Scientist: The target is a nucleotidyltransferase domain-containing protein from Saprospirales: MEKSIHNDPLIKKLGEYFDNQPIVKVYLFGSFAKHKQREDSDIDLYVEFDPNVPIGLEYVKIYLDLKELTGREVDLVTEKSISKYIKSRVEKEKILIYERKAA

The starting minibinder is: DEEEEESESERRRRRKLRMLYKIYEMFIEFALEHRNDKEYLEREIEKMEELAETTDDEDIKILISYMISDLRKLLRRLQ

Predicted starting complex, target first:
């Protein structure tokens, strides 16, 4: 199950993109994580930013870049923006798709 | 069932507005954290101007214009 999503060319392309961003981990959740996505489904991502990098405009740029790379609307959620109502859903559904390797 | 089904367009608009709100909240934290760092704020304005020029997203262009205005207000207070 996770094996097929990790082999997805889009997931590999996203990983290459994340390597150039102040991002340490990205998880997929929602319909894509449950393998129930449609052609027009939004992509739901939970992102952990590098705590040593101030995140201001980078949040906007990453959102816009992800829309372009995926051709889909993106819900980009962080620890600071995640509501307690969806936190348990994210924990249950999340699939790690990117993790920054230690330097 | 009295609830009207939300169209795909309406659903996308609602999710977009939530995303714009998240962006602005993170920006406010950023602005407060760096409110005394003149060089950093000036550099962020330059980056914001570049992003506004390159994106086709009209909602983001408008939001960036407000964010730039906020940063310029902070810079004026620094003298």
């Amino acid at each position: 199950m996770e094996k097929s999503i990790h082999n997805d060319p889009l997931i590999k392309k996203l990983g290459e993109y994340f390597d150039n961003q102040p991002i340490v981990k990205v998880y997929l959740f929602g319909s894509f994580a449950k393998h129930k996505q449609r052609e027009d489904s939004d992509i739901d991502l939970y992102v952990e930013f590098d705590p040593n990098v101030p995140i201001g405009l980078e949040y906007v740029k990453i959102y816009l870049d992800l829309k372009e790379l995926t051709g889909r609307e993106v819900d980009l959620v962080t620890e600071k923006s995640i509501s307690k109502y969806i936190k348990s859903r994210v924990e249950k559904e999340k699939i790690l798709i990117y993790e920054r390797k230690a330097a | 069932d009295e609830e009207e089904e939300e169209s795909e367009s309406e659903r996308r608009r609602r999710r977009k507005l939530r995303m714009l709100y998240k962006i602005y909240e993170m920006f406010i934290e950023f602005a407060l954290e760096h409110r005394n760092d003149k060089e950093y704020l000036e550099r962020e304005i330059e980056k914001m101007e570049e992003l506004a020029e390159t994106t086709d997203d009209e909602d983001i262009k408008i939001l960036i214009s407000y964010m730039i205005s906020d940063l310029r207000k902070l810079l004026r207070r620094l003298q």

Colleague: Every structure and binding effect we discuss is a computational prediction, not a measurement.

Scientist: In the first round, how does K16→I change affinity? Binder K16 rests against target Y63, near the similarly charged K67.

Colleague: It probably lowers it sharply. Isoleucine touches target E73 instead. Removing a possible repulsion apparently does not make up for losing the lysine.

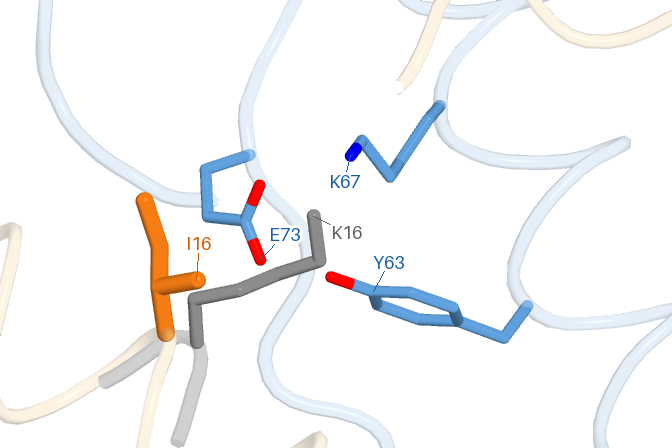
K16→I beside target Y63, K67 and E73, with the old side chain gray, the new one orange and target residues blue. Here and below, any dashes link polar atoms that lie close in one sampled model; the text counts only contacts that most of the models share.

Scientist: Do E8→P and M19→E together gain affinity? In the first helix, binder E8 lies near the target's acidic D40, and M19 nestles against target Y59, Y63 and L76.

Colleague: No, predicted affinity falls steeply. Proline has no stable contact, while glutamate keeps only Y63 and approaches the target's negative E73. Charge in a hydrophobic patch or proline in a helix could each be responsible.

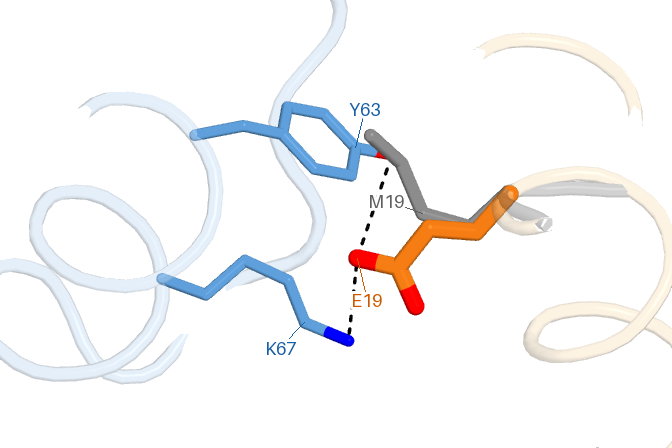
M19→E near target Y63 and K67, with the old binder overlaid on the new pose.

Scientist: Does R12→N with R15→N beat the running best? Binder R12 grazes target D40, D42 and E73, while R15 forms salt bridges with target D42 and D44.

Colleague: No, expected affinity is much poorer. Binder N12 barely reaches the target, and N15 trades both bridges for a hydrogen bond to D42. This acidic patch seems to prefer long, positive side chains.

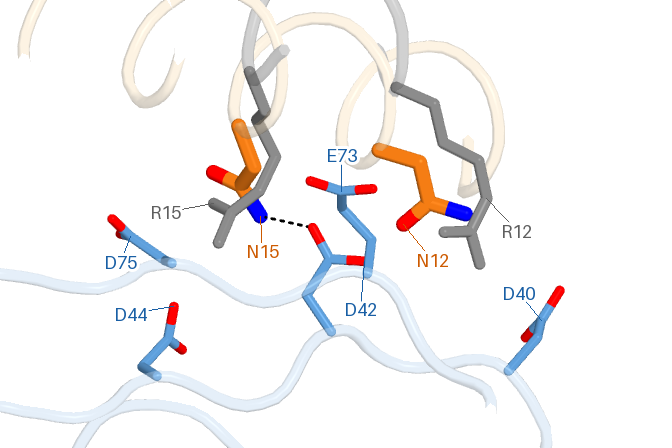
R12→N and R15→N beside target D40, D42, D44, E73 and D75.

Scientist: Is the version with F30→Y and I60→E a better binder? Binder F30 touches target G56, and I60, in the third helix, meets target V60, Y63 and L64.

Colleague: No, it is predicted to be far poorer. Tyrosine adds target P54 and I55, while glutamate bridges to target K67 but gives up V60 and Y63. The lost hydrophobic packing may outweigh the additions, though neither change is isolated.

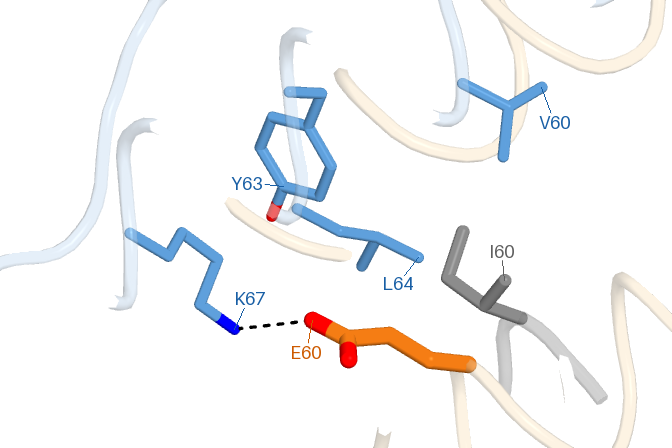
I60→E beside target V60, Y63, L64 and K67.

Scientist: Is binding worse or better with R15→M and I60→S, replacing that bridging arginine and the same isoleucine?

Colleague: Worse, by prediction. Methionine only brushes target D42 and E73, serine retains just L64, and binder D57 loses its hold on target L64 and K67. Both charge pairing and packing probably suffer.

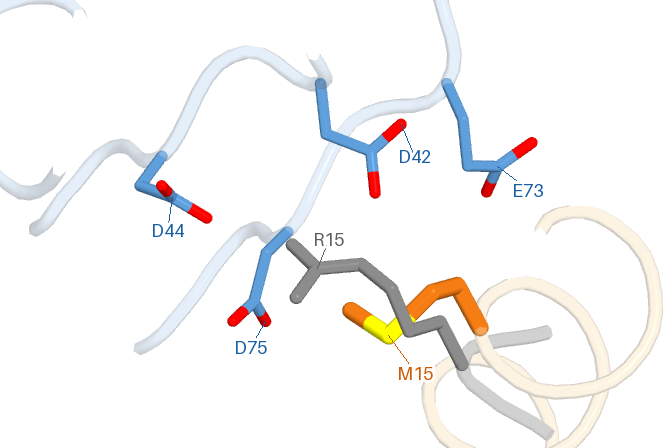
R15→M beside target D42, D44, E73 and D75.

Scientist: Would D57→L make a stronger or weaker candidate? This binder loop residue leans on target L64 and pairs with K67.

Colleague: Much weaker, the predictions suggest. No reliable pose emerges, so the new contacts are unknown, but leucine cannot form that salt bridge.

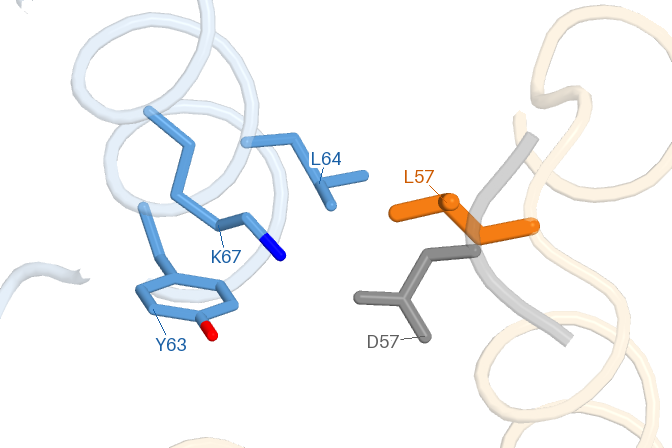
D57→L with target Y63, L64 and K67.

Scientist: How does M19→Y affect affinity, given the methionine's place against target Y59, Y63 and L76?

Colleague: It probably lowers it greatly. Again the pose is too uncertain to interpret. A rigid ring may not fit where flexible methionine does.

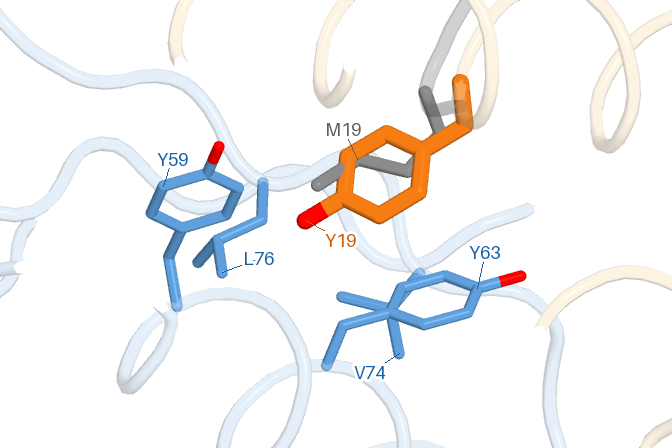
M19→Y with target Y59, Y63, V74 and L76.

Scientist: Is D57→A a gain-of-affinity change? It removes the aspartate touching target L64 and K67.

Colleague: No, computed affinity drops heavily. Alanine scarcely reaches L64. Alongside the leucine result, this suggests that the negative charge facing K67 matters.

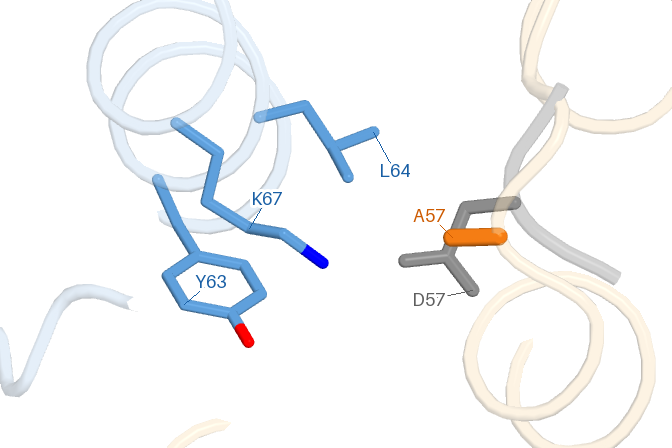
D57→A beside target Y63, L64 and K67.

Scientist: Does I23→V improve on the running best, still the starting design? Binder I23, in the first helix, contacts target Y59 and V60.

Colleague: No, modelled affinity is far poorer. Valine keeps both partners, but binder R15 and K22 lose their bridges to target D44 and D75, and M19 loses target L76. The shorter side chain may alter how the helix sits.

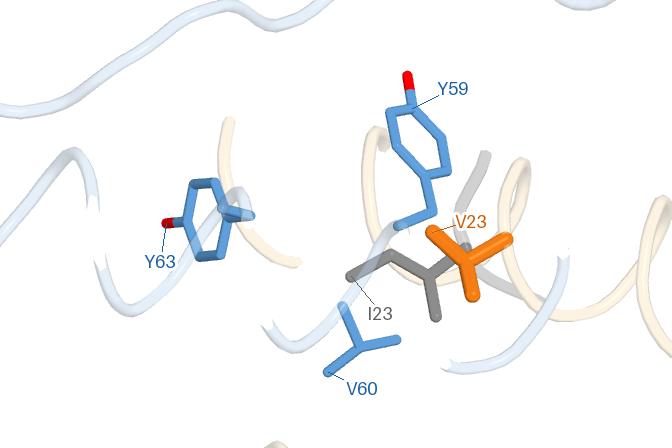
I23→V beside target Y59, V60 and Y63.

Scientist: And is I23→L, at that same spot against Y59 and V60, a better binder?

Colleague: Yes, it is predicted to be better, and it becomes the running best. Leucine keeps both contacts and adds target Y63, while binder R12 gains a salt bridge to target D40. Branching farther from the backbone probably suits both this patch and the helix.

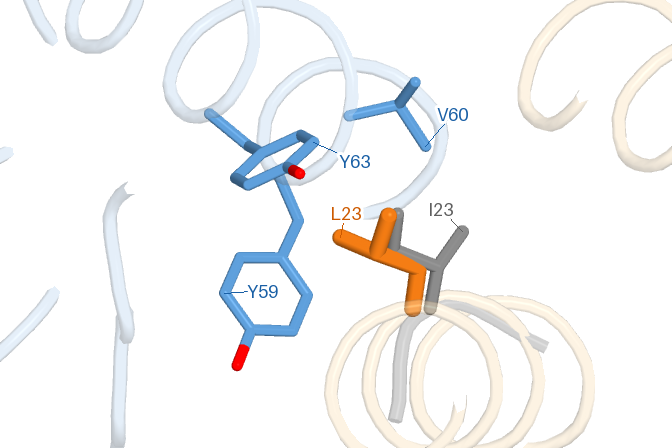
I23→L beside target Y59, V60 and Y63.

Scientist: With L23 kept, is binding worse or better with E29→S and K47→P? Binder E29 pairs with target K80, and K47, in the second helix, with target E58.

Colleague: Better, as computed, so both join the running best. Serine has no steady partner and proline only skims target L57. Binder E33 now bridges to K80 and F27 reaches target G56, while K16 leaves target Y63. A subtle repositioning may help, but the contacts do not clearly explain the gain, and neither change can take sole credit.

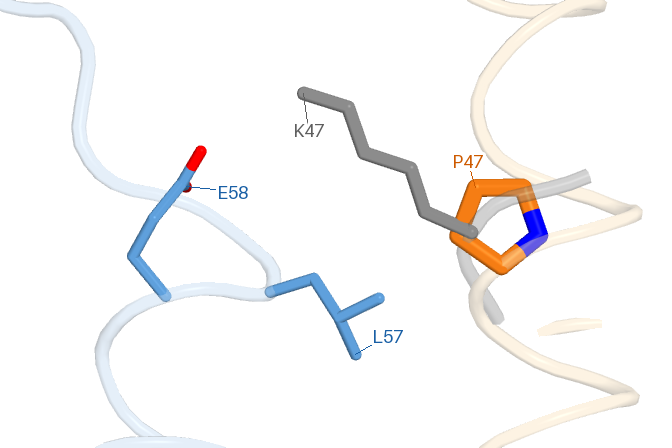
K47→P beside target L57 and E58.

Scientist: Would adding L51→Y make a stronger or weaker candidate? From the second helix, binder L51 touches target L57, V60, K61 and L64.

Colleague: Far weaker, by prediction. Tyrosine keeps only L57 and K61, and binder H34 loses target P54. The ring probably fits this surface less snugly.

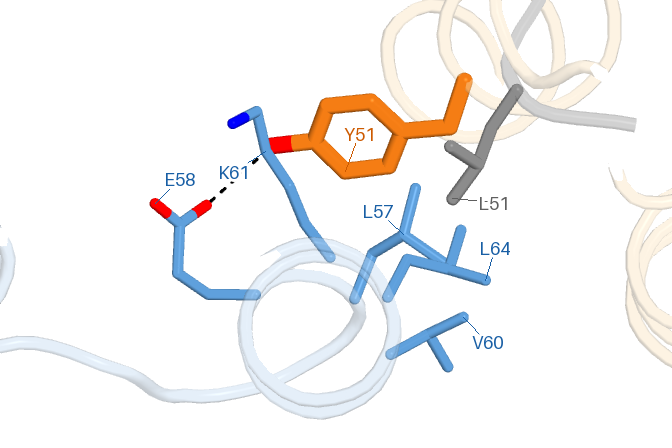
L51→Y beside target L57, E58, V60, K61 and L64.

Scientist: What does H34→R do to affinity? That first-helix histidine lies against target P54.

Colleague: It probably lowers it. Arginine also touches P54, so the contacts leave this unexplained.

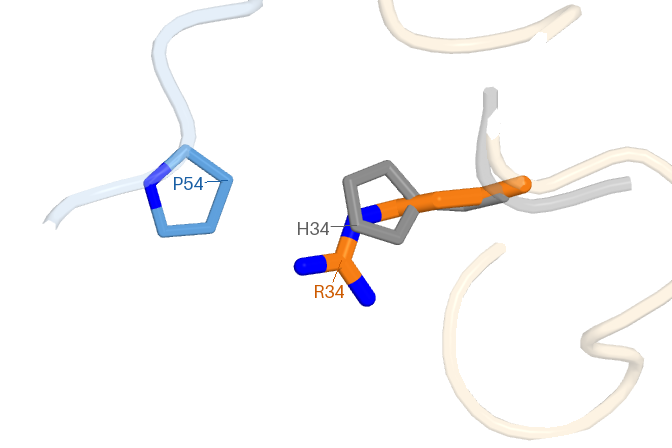
H34→R beside target P54.

Scientist: Do K16→Y and L51→I bring a gain? Binder K16 now touches target E73 near K67, and L51 spans target L57, V60, K61 and L64.

Colleague: No, expected affinity declines. Tyrosine keeps E73, but isoleucine retains only L57, and binder I60 loses target V60. Leucine's shape again seems important, though the tyrosine may contribute.

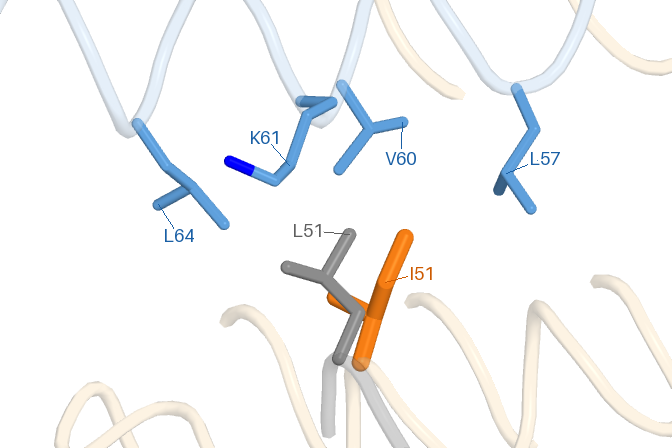
L51→I beside target L57, V60, K61 and L64.

Scientist: Does M19→E alone give better affinity than the running best? The methionine now contacts target Y59, Y63, D75 and L76.

Colleague: No, predicted affinity is much poorer. The pose shifts, with glutamate against target D75 and near D42, and binder R12 and R15 each lose a salt bridge. Repulsion and lost hydrophobic packing are the likely causes.

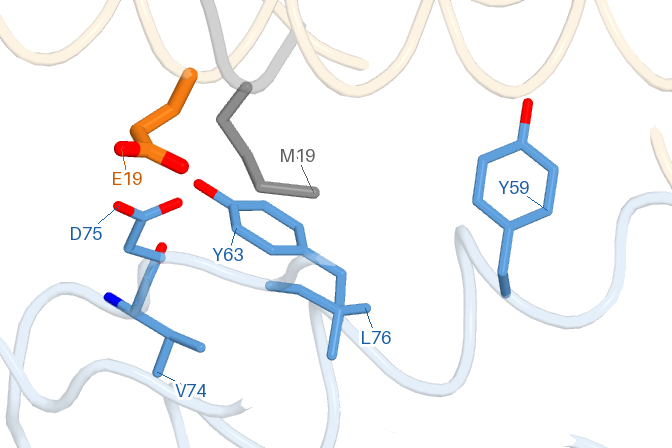
M19→E beside target Y59, Y63, V74, D75 and L76.

Scientist: Is the K16→D version a better binder? It reverses the charge next to target K67 and E73.

Colleague: No, it is modelled as far poorer. Aspartate sits near E73, and binder R12 and R15 lose their bridges to target D40 and D42. The acidic surroundings seem to matter more than K67.

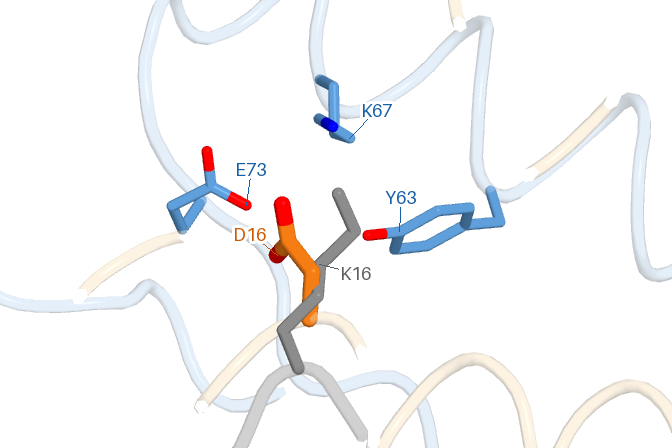
K16→D beside target Y63, K67 and E73.

Scientist: Which design is best overall?

Colleague: The one carrying I23→L, E29→S and K47→P, predicted to bind far better than the start, with a confidently modelled interface: DEEEEESESERRRRRKLRMLYKLYEMFISFALEHRNDKEYLEREIEPMEELAETTDDEDIKILISYMISDLRKLLRRLQ

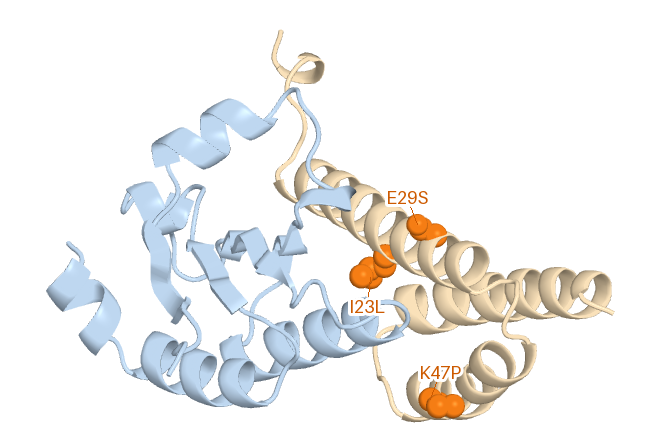
The final complex, with the target pale blue, the binder pale orange and the changed side chains as orange spheres.

Scientist: So what does this target want from a binder?

Colleague: The predictions favor closely fitted, nonaromatic hydrophobic side chains at the center: binder M19, L23, L51 and I60 against the target helix bearing Y59, V60, Y63 and L64. Alongside, binder F27, F30 and H34 cover the target loop from P54 to G56.

They also favor complementary charges around that center. Binder R12, R15 and K22 meet target D40, D42, D44 and D75, and K16 stays beside target E73. Binder D57 and E33 pair with target K67 and K80.

They argue against acids at binder positions 16 and 19, tyrosine at 19 or 51, valine at 23, arginine at 34 and nonpolar replacements at 57. Judging only from paired changes, it also seems best to avoid removing R15 or making position 60 polar.